A glycine sits beside a phenylalanine in one of the helices of the target, an acylphosphatase from Verrucomicrobiota. Glycine is relatively uncommon in helices and, having no side chain, can leave the nearby backbone unusually accessible.

The target sequence is: MTAKNVLYSGRVQGVGFRYSTKRIASGFDVTGWIKNLPDGRVELLAQALEADELEAFLEDIQQSSLSSHIRQREVNAIAAQPNLRGFSILRD

The binder is a 113-residue nanobody (VHH), which starts as: EVQLVESGGGVVQPGGSLRLSCVASRITDSSDRRAWYRQTPGNQRDWLATISWDGNSTYADSVKGRFTVSRDNAKNTVYLQMNSLRPEDTALYYCRDGDDRYWGQGTLVTVSS

A model of the two together, with the target as the first chain:
Amino acid sequence: MTAKNVLYSGRVQGVGFRYSTKRIASGFDVTGWIKNLPDGRVELLAQALEADELEAFLEDIQQSSLSSHIRQREVNAIAAQPNLRGFSILRD
Amino acid sequence: EVQLVESGGGVVQPGGSLRLSCVASRITDSSDRRAWYRQTPGNQRDWLATISWDGNSTYADSVKGRFTVSRDNAKNTVYLQMNSLRPEDTALYYCRDGDDRYWGQGTLVTVSS
């Protein structure tokens, strides 16, 4: 089980970023969540059993139609969170 | 509810090839990704490949260059072409519909001399 926290900067709120990311997540066996931050960024927490699947998920986001909205992303490894089920959009 | 049916598994010698198929009962409107996994008894399920509606694909390092995923959207079918098969490729192979997170029943591939 491997997990990452990702912060997306750019024109990432109000453009369907969270919805599109959830649709992409359905192509992988990943758990976690995505939410808008008050500072205008989008925060993603994602975890998978295998590191290469998690990286493939993150790369799919970067190569998707969302790519034109992302100015910068910060990727941090974090401890896996065993109580997460599915992939959810969180409210602010 | 989407139903997934894998087929094409069998027994082959090392170095052989197989083509697996995964037929879905319908296309859902919220997901265009399909994926292949495999599993051996007592082990975690291994991700192998994911393909988008447009045919863009990604692969696990363990199968890159040997396996090719493709799709025929008119038939709601995704394929896995497996070449240069090795004994460690012996597993039950699953197709997954990403939108509904459904798994098929699996098709068995055995690679042995």

All structures and binding outcomes here are computed rather than measured. Residues are numbered sequentially along each chain, not by an antibody scheme, and CDR1 to CDR3 are the nanobody's variable loops. A script makes each design by mutating the parent, meaning the best binder so far. Target residues are always labelled as such, and all others belong to the binder.

## Design 1: positions 30 and 31

The CDR1 pair p.Ser30Met and p.Ser31Thr is predicted to underperform the parent. Both serines grow larger, one gaining a flexible hydrophobic chain and the other a methyl branch. Neither the starting binder nor this variant can be placed reliably on the target, so contacts cannot explain the decline. Both mutations are dropped.

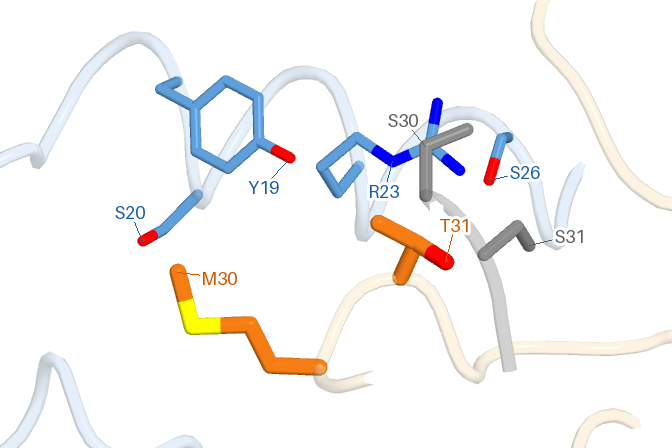
The mutations p.Ser30Met and p.Ser31Thr, with old side chains in gray, new ones in orange, and target Tyr19, Ser20, Arg23 and Ser26 in blue. Here and below, any dashes link polar atoms that lie close in one sampled model; only those that persist from model to model count as bonds in the text.

## Design 2: positions 31 and 98

With p.Ser31Asn and p.Gly98Leu, binding is expected to decrease relative to the parent. CDR1 gains an amide, while CDR3 trades a flexible glycine for a hydrophobic side chain. The binding geometry remains uncertain, as does the cause of the loss, and the parent stays.

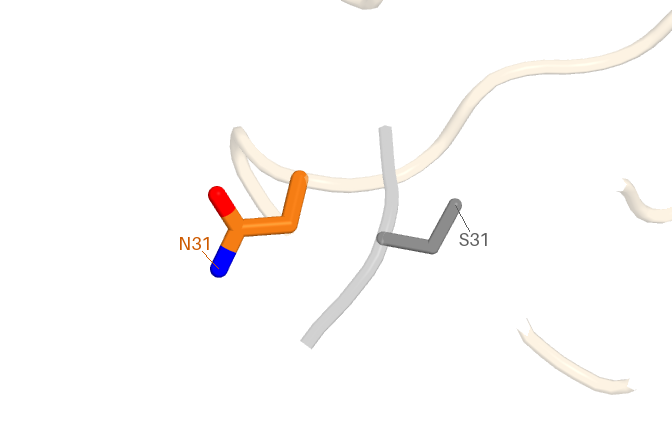
The p.Ser31Asn site, with the old binder laid onto the new pose and no target residue near enough to draw.

## Design 3: positions 29 and 33

The combination of p.Asp29Phe and p.Arg33Tyr is flagged for a predicted loss of affinity. Two charged CDR1 residues become aromatic. Rings offer broad surfaces for burial, but no dependable interface emerges here, and the pair is discarded.

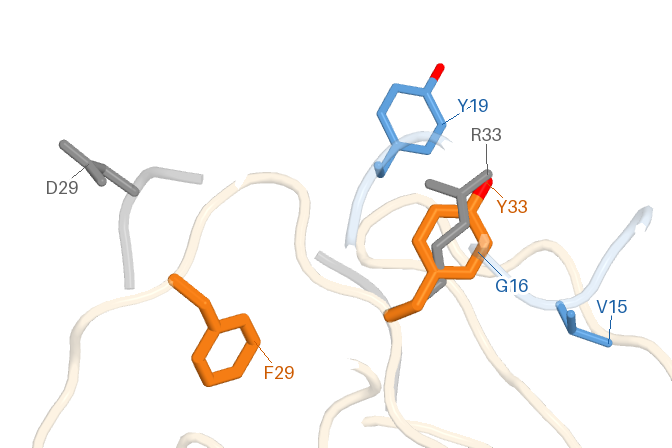
The p.Asp29Phe and p.Arg33Tyr sites near target Val15, Gly16 and Tyr19, with the old binder laid onto the new pose.

## Design 4: position 33

Once p.Arg33Tyr is made alone, the binder is predicted to grip the target more loosely than the parent does. Exchanging this positive charge for a phenol ring is therefore unfavorable in the starting sequence, though without a settled pose there is no structural explanation. Arg33 stays.

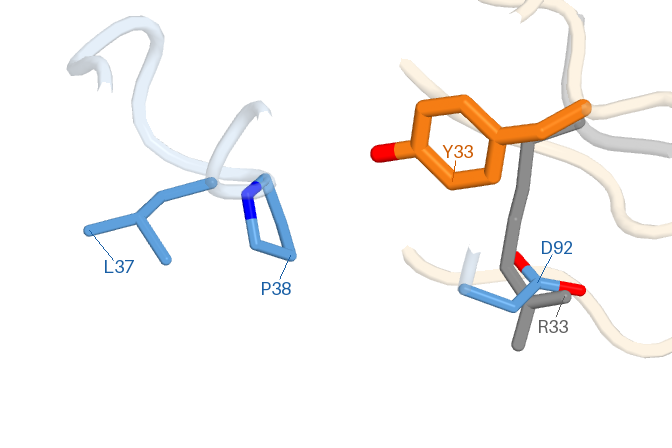
The p.Arg33Tyr site near target Leu37, Pro38 and Asp92, with the old binder laid onto the new pose.

## Design 5: positions 35 and 98

After p.Ala35Gln and p.Gly98Phe, the complex is expected to form less readily. Small residues in CDR1 and CDR3 give way to a polar amide and an aromatic ring. The binder's placement is still unresolved, so neither can be tied to a contact, and neither is kept.

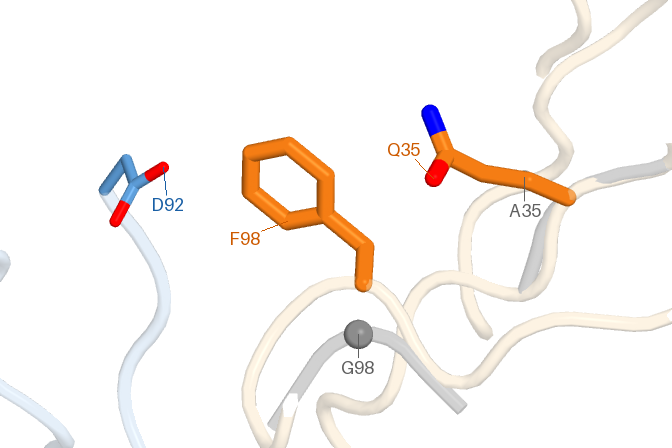
The p.Ala35Gln and p.Gly98Phe sites and target Asp92, with the old binder laid onto the new pose.

## Design 6: positions 33 and 101

Together, p.Arg33Tyr and p.Arg101Asp fall behind the parent in predicted binding. They remove a positive charge from CDR1 and reverse one in CDR3, making the binder more negative. With no trustworthy pose, it is unclear whether charge is the cause. The starting sequence remains the parent.

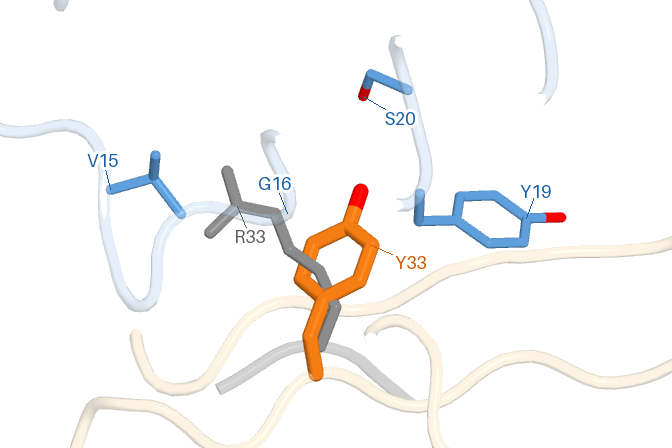
The p.Arg33Tyr site near target Val15, Gly16, Tyr19 and Ser20, with the old binder laid onto the new pose.

## Design 7: positions 58 and 99

With p.Thr58Tyr and p.Asp99Asn, binding is expected to increase greatly over the parent. The binder now adopts a well-defined pose. In CDR2, Tyr58 lies against target Ala56, Glu59 and Asp60 on one helix and hydrogen-bonds to that aspartate. Tyrosine suits such a surface because its ring can cover a small alanine while its hydroxyl can pair with a carboxylate.

Asn99 in CDR3 makes no consistent contact, although shedding a negative charge may help near an acidic site. The contacts point toward Tyr58, but the two effects are not separated. Both mutations enter the new parent.

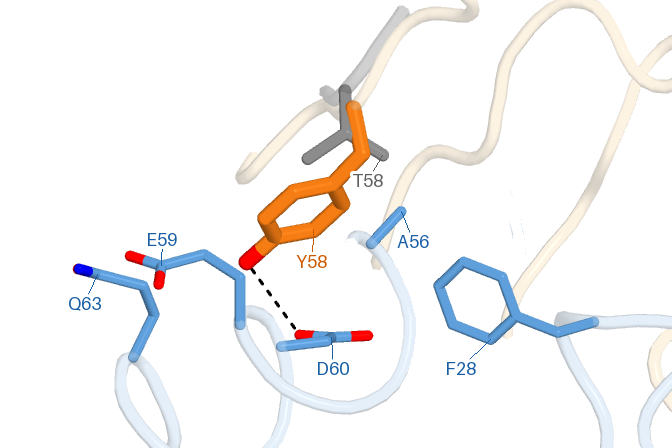
The p.Thr58Tyr site with target Phe28, Ala56, Glu59, Asp60 and Gln63.

## Design 8: position 50

For p.Thr50Ile, the prediction signals a gain in affinity. Thr50 in CDR2 rests on target Gly27, the helical glycine, and target Phe28, and hydrogen-bonds to the glycine's backbone. Isoleucine keeps the packing and gives up the bond. Meanwhile, Arg96 gains a hydrogen bond to the backbone of target Gly27, and Ala60 settles against target Asp52.

A nonpolar side chain plausibly fits this patch better, with Arg96 satisfying the backbone instead. Ile50 is carried forward.

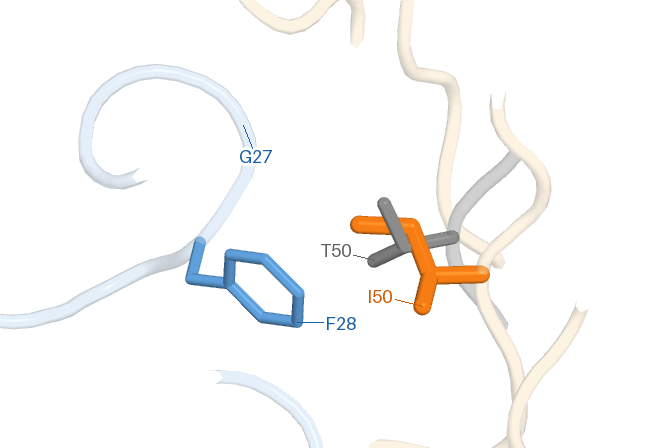
The p.Thr50Ile site with target Gly27 and Phe28.

## Design 9: positions 30 and 98

Once p.Ser30Trp and p.Gly98Thr are made, the modelled grip is far looser than the parent's. In the parent, Ser30 only grazes target Arg23, and Gly98 brushes target Ser26 and Gly27. Enlarging both leaves no reliable pose. A light contact need not mean spare room, and either mutation could crowd the interface or reshape its loop. Both are dropped.

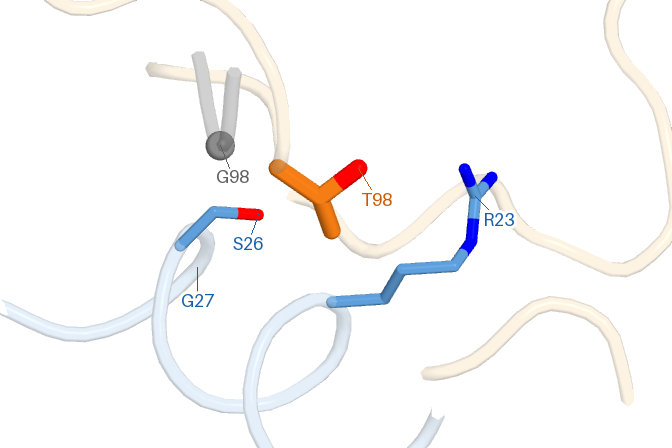
The p.Gly98Thr site with target Arg23, Ser26 and Gly27.

## Design 10: position 33

With p.Arg33Tyr in the current parent, the complex is predicted to form about as readily as before. Arg33 lies against target Ile24 and Gly27 and forms a salt bridge with target Asp60. Tyr33 instead contacts target Gly27, Phe28 and Asp60, hydrogen-bonding to the last. Elsewhere, Arg101 gains a salt bridge to target Asp29.

The new interactions appear to compensate for the old without surpassing them, so the parent keeps Arg33.

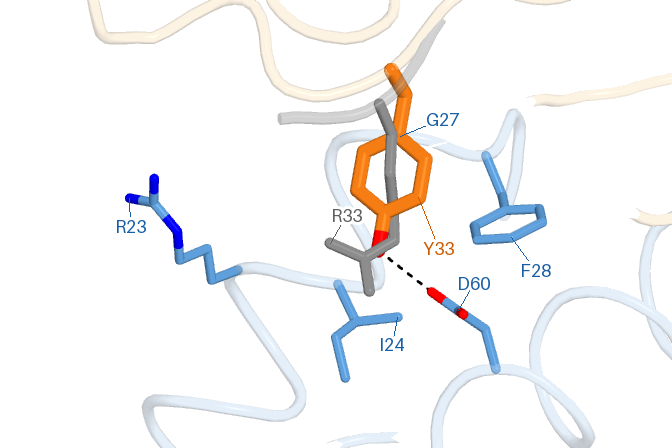
The p.Arg33Tyr site with target Arg23, Ile24, Gly27, Phe28 and Asp60.

## Design 11: positions 33 and 96

The pair p.Arg33Asp and p.Arg96Asn is predicted to underperform the parent by a wide margin. The parent's Arg33 pairs with target Asp60, while Arg96 hydrogen-bonds to the backbone of target Ser26 and Gly27. The variant has no dependable placement.

Asp33 would bring a negative charge toward a carboxylate, and Asn96 may be too short to reach the target backbone. Either could account for the loss, and both arginines stay.

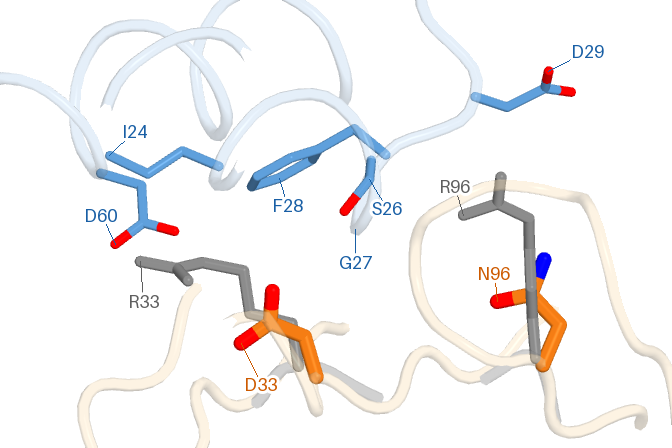
The p.Arg33Asp and p.Arg96Asn variant laid onto the earlier pose, near target Ile24, Ser26, Gly27, Phe28, Asp29 and Asp60.

## Design 12: positions 30 and 56

With p.Ser30Ala and p.Asn56Gly, binding is expected to weaken relative to the parent. Ser30 and Asn56 make glancing contacts with target Arg23 and Gln63, respectively, and their smaller replacements maintain none. These polar touches may matter, or glycine may make CDR2 too flexible; such faint contacts do not settle the question. Neither mutation is retained.

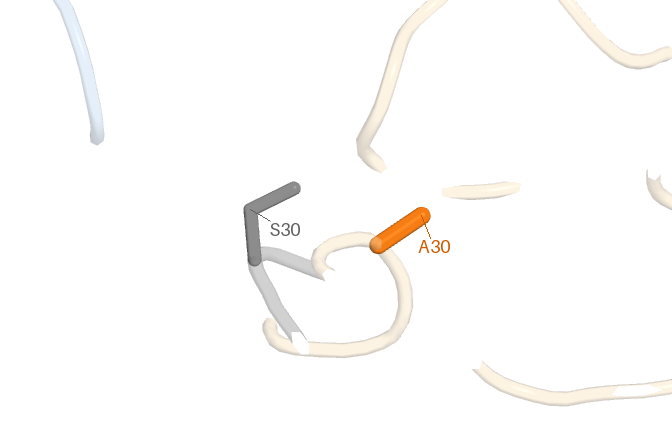
The p.Ser30Ala site, with the old binder laid onto the new pose and no target residue near enough to draw.

## Design 13: position 56

The mutation p.Asn56Arg is flagged for a predicted affinity gain. Where asparagine only skims target Gln63, arginine lies against it and forms a salt bridge with target Asp60. Its length and positive charge probably both help, letting it join Arg33 and Tyr58 around the same carboxylate. Arg56 becomes part of the parent.

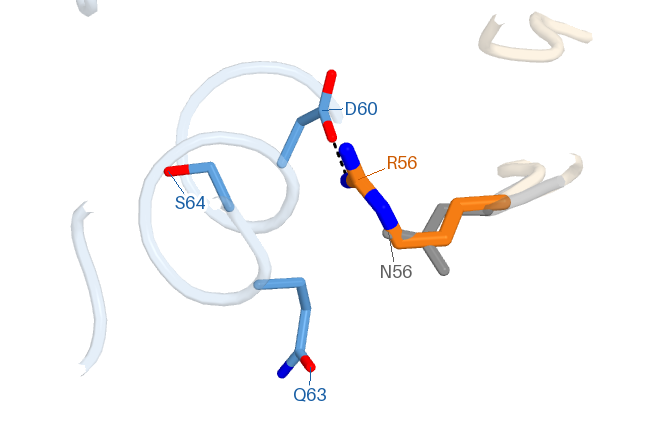
The p.Asn56Arg site with target Asp60, Gln63 and Ser64.

## Design 14: position 50

Once the reversion p.Ile50Thr is made, the binder is expected to hold the target less tightly than the parent does. Threonine still sits on target Gly27 and Phe28 and recovers its hydrogen bond to the glycine backbone. Tyr37 gains packing and a hydrogen bond to the backbone at target Asp29. However, Ala60 loses touch with target Asp52, and an Arg96 bond shifts from the backbone of target Gly27 to that of target Phe28.

Extra hydrogen bonds need not improve an interface, since polar groups must give up water to form them. The result agrees with design 8, and Ile50 stays.

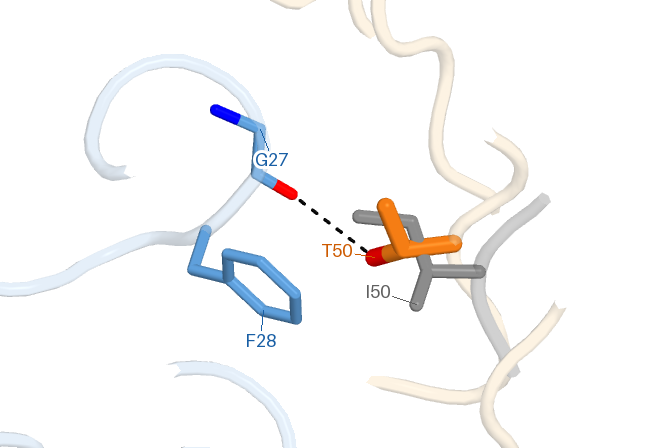
The p.Ile50Thr site with target Gly27 and Phe28.

## Design 15: position 98

After p.Gly98Tyr, the complex is predicted to form much less readily. Gly98 lies just within reach of target Ser26 and Gly27, and with tyrosine there the pose becomes uncertain. The ring may not fit, or CDR3 may need a backbone shape that favors glycine.

Designs carrying leucine, phenylalanine or threonine here also fare worse, but only this one isolates the position. Gly98 is retained.

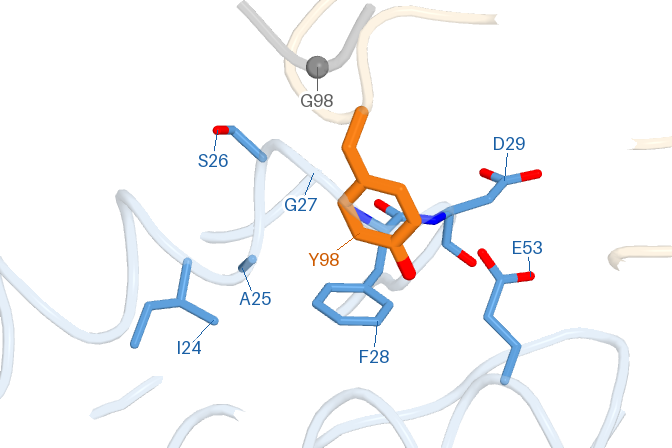
The p.Gly98Tyr variant laid onto the earlier pose, near target Ile24 through Asp29 and target Glu53.

## Design 16: positions 33 and 53

Together, p.Arg33Tyr and p.Trp53Phe are predicted to outperform the parent. Tyr33 keeps arginine's contacts with target Ile24 and Gly27, adds packing against target Phe28 and Asp60, and replaces the salt bridge with a hydrogen bond. Arg96 now leans on target Asp29, although Asp100 also comes close to that like charge. Neither ring at CDR2 position 53 touches the target consistently.

Tyr33 alone is about neutral in design 10. It may fare better now because Arg56 supplies a salt bridge to target Asp60, or the smaller Phe53 may help indirectly by adjusting the loops. Neither explanation is isolated, and both mutations are carried forward.

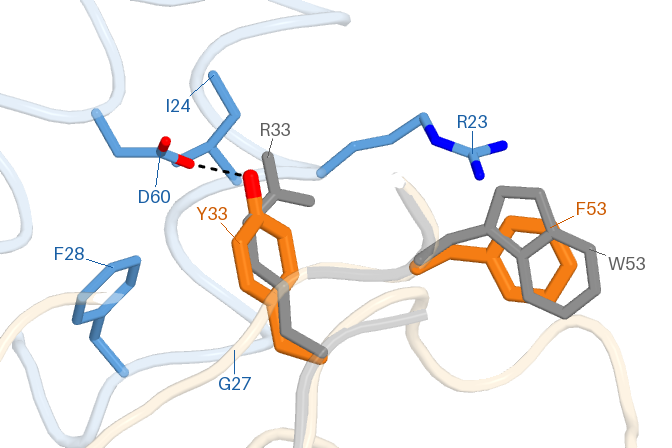
The p.Arg33Tyr and p.Trp53Phe sites with target Arg23, Ile24, Gly27, Phe28 and Asp60.

## Design 17: position 50

With p.Ile50Tyr, binding is expected to fall far below the parent's. Tyr50 still covers target Gly27 and Phe28 and extends to target Asp60, where it packs and hydrogen-bonds. Tyr33, however, loses its hold on both target Phe28 and Asp60.

The two tyrosines seem to compete for the same space. Isoleucine stays, apparently offering more nonpolar surface than threonine without displacing its neighbor.

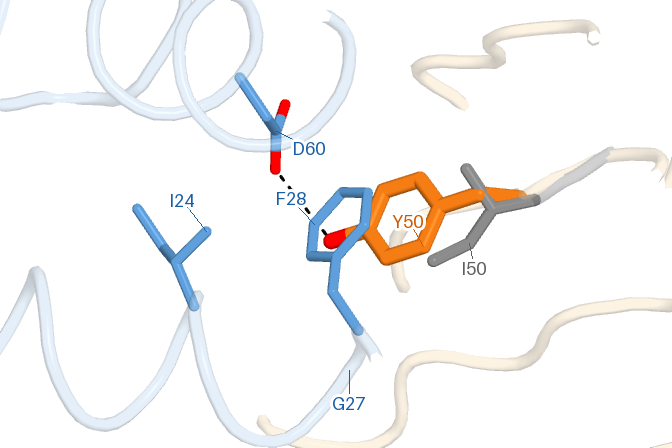
The p.Ile50Tyr site with target Ile24, Gly27, Phe28 and Asp60.

## Design 18: positions 54 and 101

For p.Asp54Glu with p.Arg101Asp, the prediction signals little change in affinity. One lengthens a CDR2 acid and the other reverses a CDR3 charge, but neither position engages the target steadily before or after. Asp100 is no longer close to target Asp29, which brings no evident net benefit. The parent is unchanged.

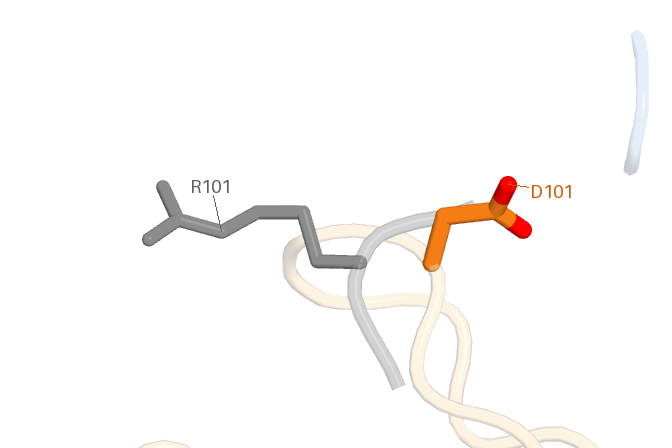
The p.Arg101Asp site, with no target residue near enough to draw.

## What this target wants

The best design overall is design 16, predicted to bind far better than the start and with a confidently modelled interface. It carries p.Arg33Tyr, p.Thr50Ile, p.Trp53Phe, p.Asn56Arg, p.Thr58Tyr and p.Asp99Asn.

Its sequence is: EVQLVESGGGVVQPGGSLRLSCVASRITDSSDYRAWYRQTPGNQRDWLAIISFDGRSYYADSVKGRFTVSRDNAKNTVYLQMNSLRPEDTALYYCRDGNDRYWGQGTLVTVSS

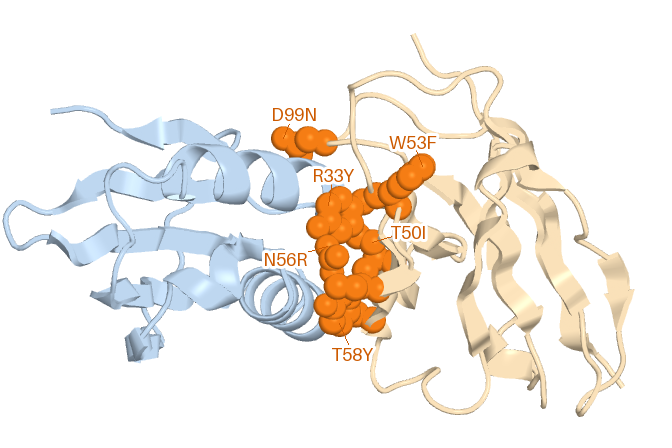
The whole final complex, with the target in pale blue, the binder in pale orange and side chains that differ from the start as orange spheres.

The predictions favor a binder that covers target Gly27 and Phe28 while surrounding target Asp60 with complementary partners. That means a medium-sized nonpolar residue, isoleucine, at position 50 and a long positive one, arginine, at 56. Tyrosines at 58 and 33 combine packing with hydrogen bonds to the aspartate, though the value of Tyr33 depends on the surrounding sequence. In CDR3, the favored arrangement has Arg96 reaching the backbone of target Gly27, glycine at 98, and Asn99 bonding backbone to backbone with target Ser26.

Other contacts appear in the model but are untested by mutation. Asp32 and Arg45 form salt bridges with target Arg23 and Asp29, respectively. In the framework, Tyr37 hydrogen-bonds to target Glu53, and Trp47 covers target Asp52, Glu53 and Ala56.

The predictions argue against bulk at position 98, against threonine or tyrosine at 50, and against combining an acid at 33 with a shortened side chain at 96. They favor new contacts that leave room for those the neighboring residues already make.